The target was a CopC domain-containing protein, possibly just one domain of it: MQVTLKYSMRAFAAAMLFAAAQLAQAHAHMTRAEPAVGAAVAAPKQVTLEFDDALEPAFSSVEVTDAAGKTVTSGKSRIDGHDKKRMSVDLETLTPGTYRVKWVAVAADGHRTERSYTFDVKH

The starting nanobody, numbered sequentially along its chain, was: QVQLVESGGGLVQAGGSLRLSCAASGFTISGRPMAWYRQAPGKEREWVAAIFDNGDSTKYADSVKGRFTISRDNAKNTVYLQMNSLKPEDTAVYYCYVLNGGKYWGQGTQVTVSA

The predicted pose of the binder on its target:
């Protein structure tokens, strides 16, 4: 009992410390996506992502690929001139199917966050 | 104290090459994203190239892609910009930039490309 409890508390404490260290290192979290994560939508003309911290344009980007892995973004991603927490990219004309959004966000703390998600374009 | 010192600029004919260096002190460049910017006369400062903290992933502005290469040497604590096939429109002051708990700039090095 004591040994099991000690290991459980140590594992919990280690997980809490590890989680706290991870949160301190990763400040730019995505708070909103348009199209939303996992949504089924009519063909959008762009992807817009919002974050909880201002992004560094030199190091932040978003790209969209189709199910075959072909890039379907038109031009480069951009950080909004008025709201530096917002990043967007224009899209080519999309056909129905599943699309993958991959983004890289770097805020002033220099820590890099990279994630991907999908959305579907309705028939 | 974070310092960035650029060198290697100069006058070169169109079609020529230059290699810029950015020597960093007060921090270790390993694990930090770094970039080059430039500012031409009468224009706003623009991003040129970036190198990330993860295994030397790089990105370039369209105007320089295929001609410029950003790299780093962690042992020398130095970031480089190799500039090939230079054009008169590449004429600018080139600045090194780092994120290290804040935003830090070098003082810049002049690159002039004659026709």
């Amino acid at each position: 009992m004591q040994v099991t409890l000690k290991y459980s508390m140590r594992a919990f404490a280690a997980a809490m410390l590890f989680a706290a260290a991870q949160l301190a290192q990763a400040h730019a979290h995505m708070t909103r996506a348009e199209p939303a994560v996992g949504a089924a939508v009519a063909a959008p003309k762009q992807v817009t992502l919002e974050f909880d911290d201002a992004l560094e344009p030199a190091f932040s980007s978003v790209e969209v690929t189709d199910a075959a892995g072909k890039t379907v973004t038109s031009g480069k991603s951009r950080i909004d001139g008025h709201d530096k927490k917002r990043m967007s990219v224009d899209l080519e004309t999309l056909t129905p199917g599943t699309y993958r959004v991959k983004w890289v966000a770097v805020a002033a703390d220099g820590h890099r966050t990279e994630r991907s998600y999908t959305f579907d374009v309705k028939h | 104290q974070v310092q960035l010192v650029e060198s290697g600029g100069g006058l070169v004919q169109a079609g020529g090459s230059l290699r810029l260096s950015c020597a960093a002190s007060g921090f270790t460049i390993s694990g930090r994203p770094m970039a080059w910017y430039r500012q031409a006369p009468g224009k706003e400062r623009e991003w040129v190239a970036a190198i990330f903290d993860n295994g030397d992933s790089t990105k370039y502005a369209d105007s320089v892609k295929g001609r410029f290469t950003i790299s780093r040497d962690n042992a020398k604590n130095t970031v480089y910009l190799q500039m090939n096939s230079l054009k008169p429109e590449d004429t600018a002051v080139y600045y090194c930039y780092v994120l290290n708990g804040g935003k830090y700039w070098g003082q810049g090095t002049q690159v002039t490309v004659s026709a």

All structures and binding effects described here came from computation, not from experiment.

The first candidate combined I51F and L99Y and was a poorer predicted binder than the starting design, which remained the reference. In CDR3, L99 had rested against the target's E56, F59 and G110, whereas I51 in CDR2 only grazed F59. The mutant could not be placed reliably on the target. A tyrosine may have been too large for the leucine's space, but the two mutations could not be judged separately.

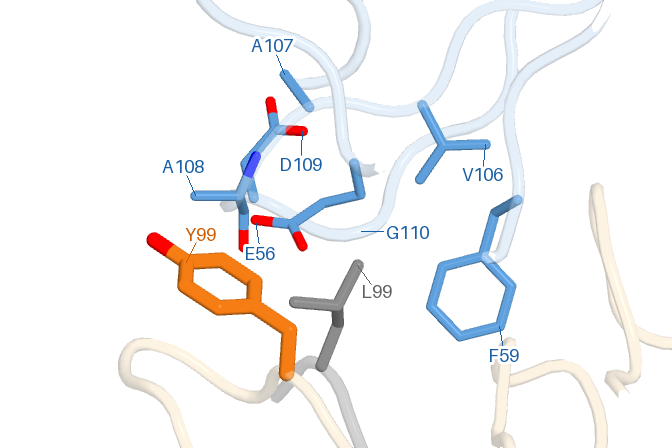
L99Y, overlaid on the earlier pose near target E56, F59 and G110, with the old side chain gray, the new one orange and target residues blue. These views use one predicted model apiece and draw its polar contacts as dashes; the description keeps to bonds found in a majority of the models.

Pairing F52P with L99F was also predicted to be deleterious. Both original side chains, F52 in CDR2 and L99, had leaned on target F59. No dependable model of the new complex emerged, but proline would remove an aromatic partner for that ring and constrain the backbone, while phenylalanine might crowd position 99.

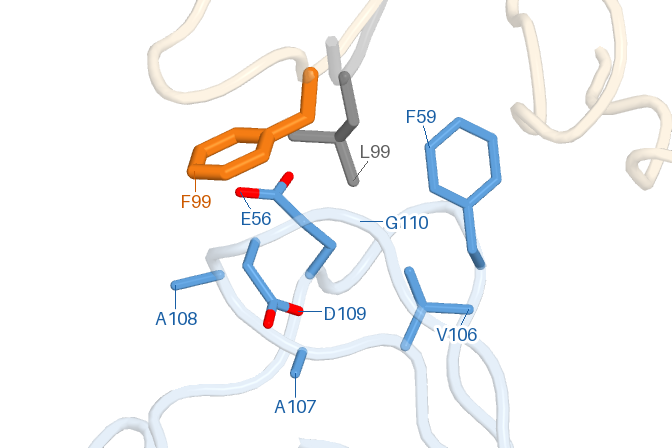
L99F beside target E56, F59 and the stretch from V106 to G110.

M34V with K103F was predicted to be neutral, and neither was kept. M34 in CDR1 had made only glancing contact with target F59, but K103 in CDR3 had formed a salt bridge with target E56. Phenylalanine cannot make that bridge, so the lysine's charge may have been dispensable, although the new binding mode was too uncertain to tell.

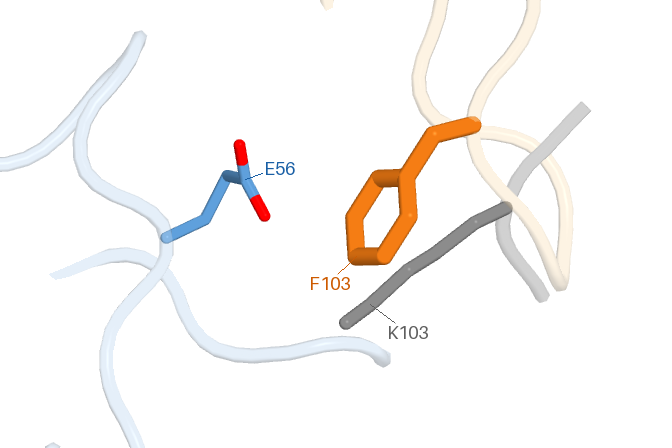
K103F next to target E56.

Predicted affinity was lower with D53S and N54E. These adjacent CDR2 residues had sat just within reach of target R112. Moving the negative charge one position along, onto a longer side chain, gave no convincing pose, and the old contacts were too marginal to explain the loss.

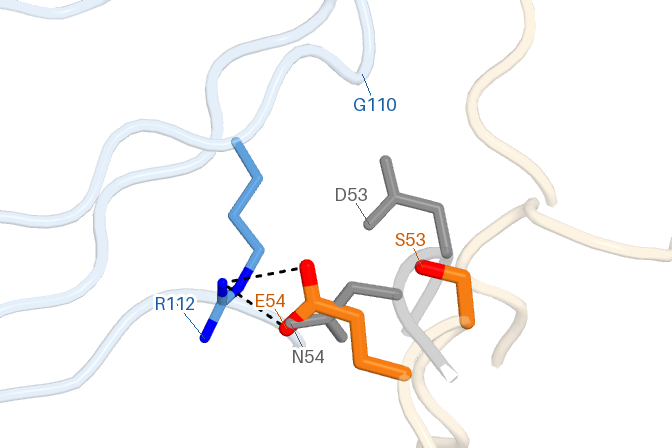
D53S and N54E with target G110 and R112.

Two lysine-to-arginine mutations, K59R and K103R, were together predicted to boost binding. In CDR2, K59 had hydrogen-bonded to target S61; R59 bonded instead to the backbone of target P57 and A58. R103 retained the salt bridge to target E56 and also packed against that residue. Arginine keeps lysine's charge but spreads it over a flat group with several hydrogen-bond donors, which plausibly suited both sites. This candidate became the reference.

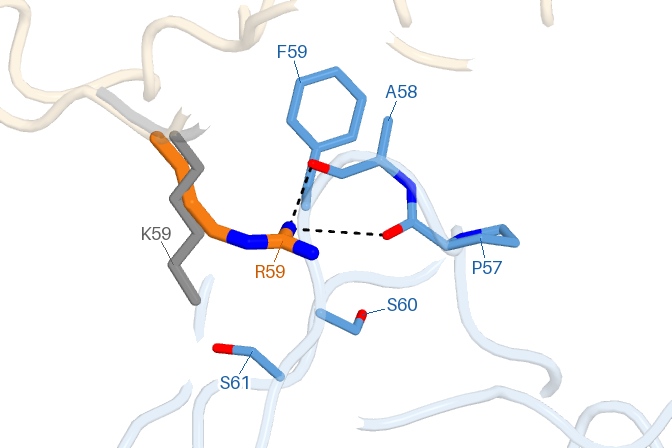
K59R alongside the target segment from P57 to S61.

R103E alone was predicted to be strongly deleterious. It put a carboxylate where the arginine had paired with target E56. The complex could not be modelled with confidence, but repulsion between the two glutamates was the natural inference, particularly as an uncharged residue had earlier been tolerated here.

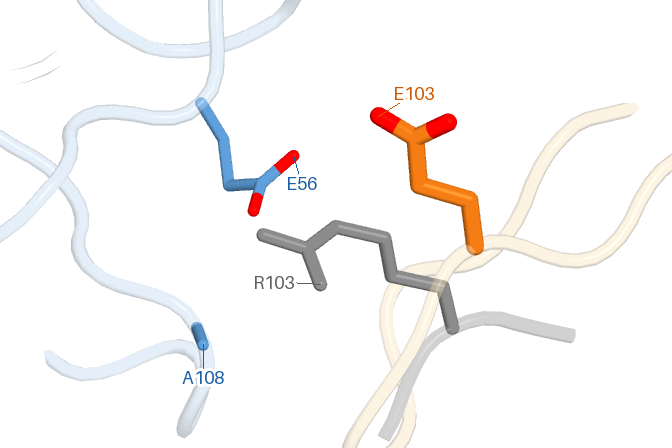
R103E near target E56 and A108.

Combining G102L with R103K left predicted affinity about the same. G102 in CDR3 had brushed target A108, and the leucine found no lasting partner. K103 hardly reached target E56, so the salt bridge was gone. Elsewhere, binder L99 lost its packing with target F59, but binder W47 gained a hydrogen bond to the backbone of target A58, and binder F52 and Y97 settled against target V104 and E56, respectively. Those gains may have offset the losses. The reference kept G102 and R103.

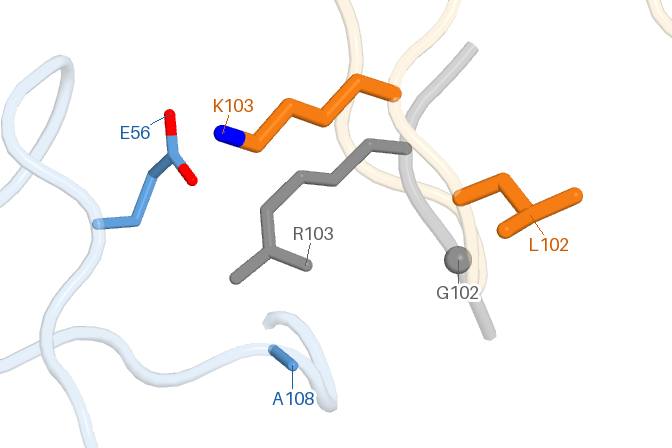
G102L and R103K with target E56 and A108.

The candidate carrying R59G and Y97F was a poorer predicted binder. Glycine gave up the arginine's hydrogen bonds to the backbone of target P57 and A58. In CDR3, F97 still lay against target F59 but lacked the hydroxyl with which tyrosine had bonded to target E56. Each mutation removed polar contacts, and either could have been responsible.

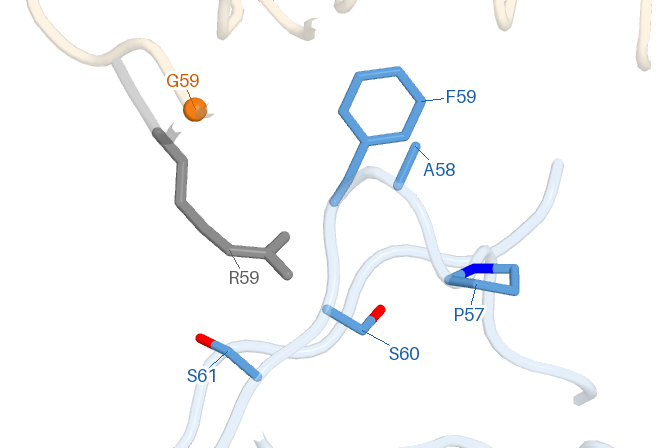
R59G beside target P57, A58, F59, S60 and S61.

Y97H with R103K was predicted to diminish binding sharply. Y97 had hydrogen-bonded to target E56 and touched target F59, while R103 had formed a salt bridge with the same glutamate. No trustworthy pose was obtained. Since R103K had been tolerated alongside G102L, suspicion fell on the shorter histidine, or on disturbing both partners of E56 at once.

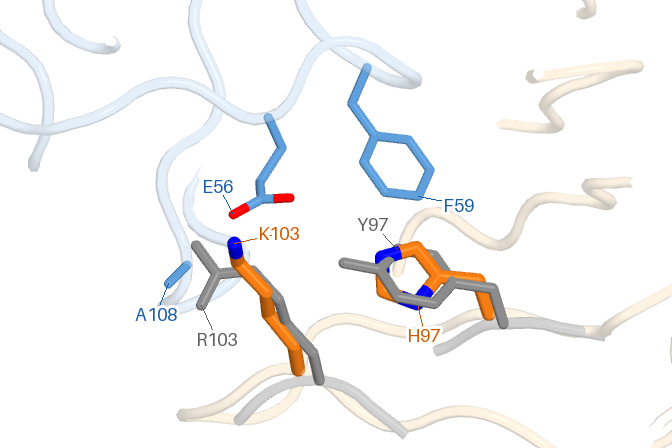
Y97H and R103K with target E56, F59 and A108.

With I29V and S57D, predicted affinity was much higher. Position 29 had no persistent contact with the target before or after. In CDR2, however, S57 had only skimmed target R112, and D57 formed a salt bridge with it. Binder A50 also gained contact with target A58, and binder Y97 shifted its packing from target F59 to E56. The new charge pair was the likeliest explanation, though an indirect contribution from V29 could not be excluded. Both mutations passed into the new reference.

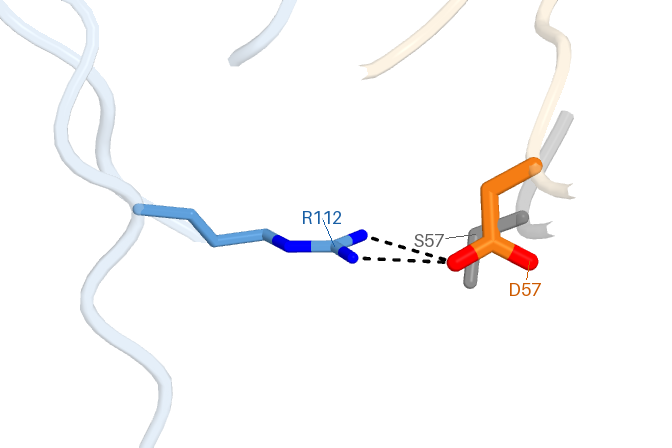
S57D next to target R112.

A50Q together with L99I made a far poorer predicted binder. A50 in CDR2 had fitted against target A58 and F59, and glutamine kept only F59. I99 touched the same target residues as the leucine: E56, F59, A108 and G110. The nanobody as a whole shifted, however, bringing its D57 near the like charge of target E114. Binder P33 lost its packing with target G110, W47 its packing with target A58, and R59 its hydrogen bond to target P57. The larger glutamine may have pushed the surfaces out of register, although isoleucine's different branching could also have mattered.

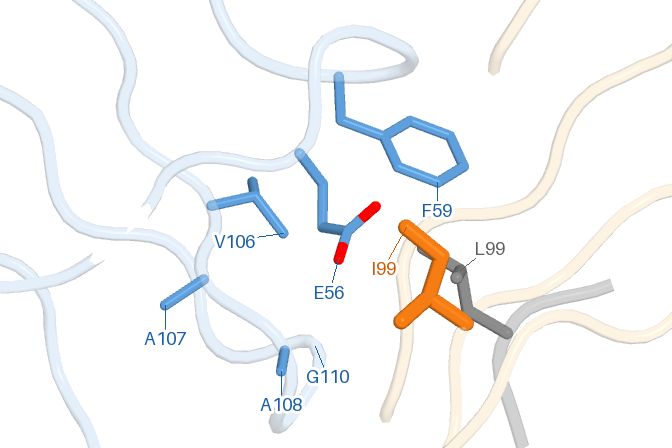
L99I among target E56, F59, A108 and G110.

The single reversion R59K was predicted to be deleterious. Lysine kept a hydrogen bond to the backbone of target A58 but lost the one to P57. With the charge unchanged, this suggested that arginine's value lay in bridging two neighbouring backbone groups.

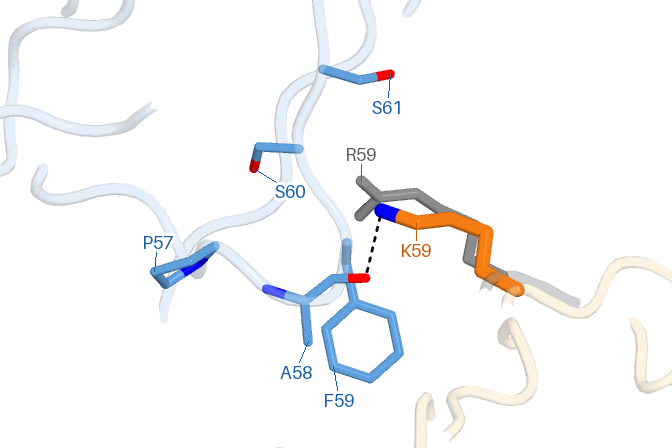
R59K alongside target residues P57 to S61.

P33A, in CDR1, was predicted to be beneficial. Alanine lay against target F59 and G110 just as proline had, and the differences appeared elsewhere. Binder R59 added packing with target A58, G101 in CDR3 made a main-chain hydrogen bond to the backbone of target A108, and R103 bonded to the backbone of target A54. A smaller, less constrained residue perhaps let the loops seat more closely. This candidate became the reference.

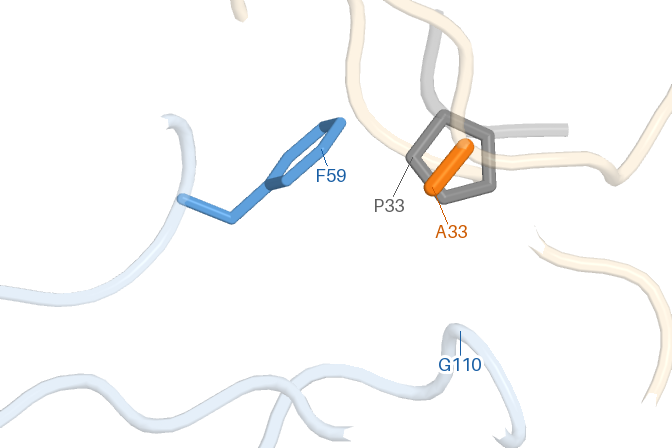
P33A with target F59 and G110.

Predicted affinity was far lower after L99F and R103G. L99 had nestled among target E56, F59, A108 and G110, while R103 had engaged target A54, E56 and A108. The mutant's position on the target was unresolved, but glycine could supply none of the arginine's side-chain contacts. An aromatic residue at 99 again accompanied a loss, again with a second mutation clouding its role.

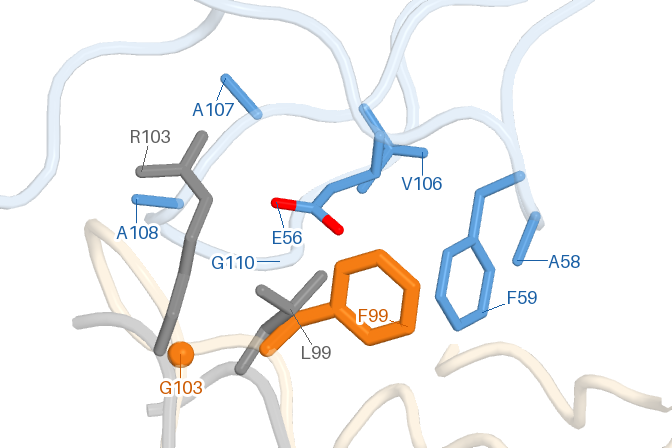
L99F and R103G, overlaid on the earlier pose near target E56, F59, A108 and G110.

N54D was predicted to be neutral. The binder's N54 had no stable target contact in the reference, and the aspartate formed a salt bridge with target R112, while binder R59 lost its packing with target A58. Because D57 already paired with R112, a second carboxylate may have had little to add. The mutation was not carried forward.

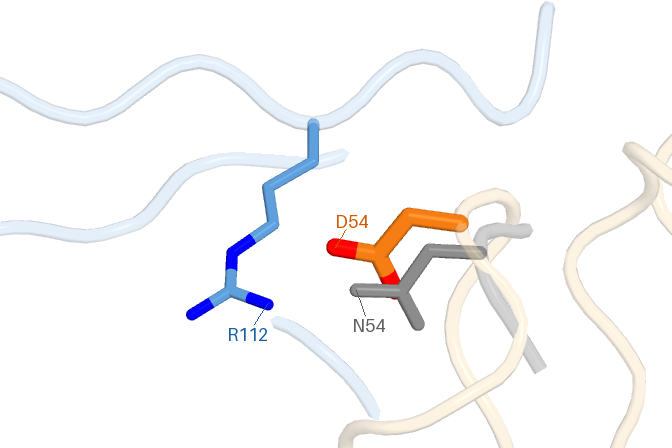
N54D beside target R112.

D57L combined with R103A was predicted to diminish binding greatly. L57 still touched target R112 but could not pair with its charge, and A103 lost the arginine's hold on target A54, E56 and A108. Binder Y97 regained target F59, but W47 and A50 lost their packing with target P57 and A58, respectively, and R59 its bond to P57. Removing two salt bridges together probably loosened the wider interface.

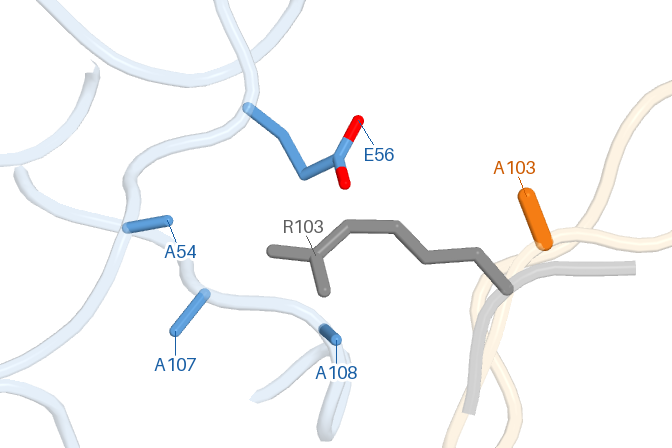
R103A near target A54, E56, A107 and A108.

A33L gave a poorer predicted binder, leaving the reference unchanged. Leucine kept target F59 and G110 and also reached V106, while binder Y37, D62 and Y97 gained packing with target A58, K76 and F59, respectively. Yet the contacts that had arrived with alanine all disappeared: R59 against target A58, and the hydrogen bonds from G101 and R103 to the target backbone. This supported the idea that a small residue at 33 allowed a close fit worth more than the extra hydrophobic contact.

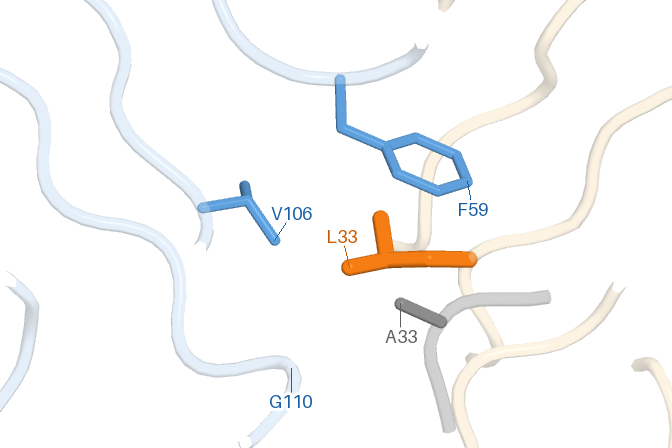
A33L with target F59, V106 and G110.

The best design overall was therefore the P33A candidate, which also carried I29V, S57D, K59R and K103R. It was a far better predicted binder than the starting nanobody, with an interface modelled at moderate confidence.

Its sequence was: QVQLVESGGGLVQAGGSLRLSCAASGFTVSGRAMAWYRQAPGKEREWVAAIFDNGDDTRYADSVKGRFTISRDNAKNTVYLQMNSLKPEDTAVYYCYVLNGGRYWGQGTQVTVSA

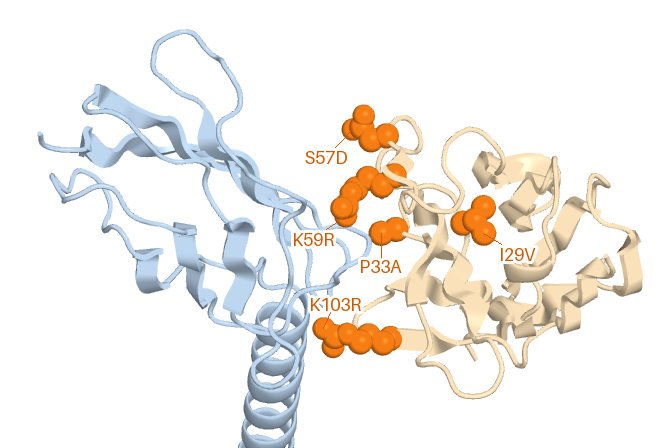
The whole final complex, with the target pale blue, the binder pale orange and the side chains that differ from the start as orange spheres.

The predictions favored a binder that surrounded target F59 with closely fitting nonpolar side chains: alanines at 33, 35 and 50, phenylalanine at 52 and leucine at 99, with framework W47 against the neighbouring target P57 and A58. The case for a small residue was clearest at 33, where alanine outperformed both proline and leucine. Glutamine at 50, proline at 52 and replacements for L99 appeared only in poorer predicted binders, though always with another mutation.

Around that core, the predictions favored matched polar partners: arginine at binder position 59 for the target backbone at P57 and A58, aspartate at 57 for target R112, and tyrosine at 97 with arginine at 103 for target E56. Binder G101 bonded to the backbone of target A108, and framework D62 paired with target K76, but neither was varied. Position 103 tolerated lysine or phenylalanine in particular combinations, whereas a negative charge there was the clearest thing to avoid. Stripping the charges from 57 and 103 together was also strongly disfavored, and a second acid near target R112 brought no predicted gain.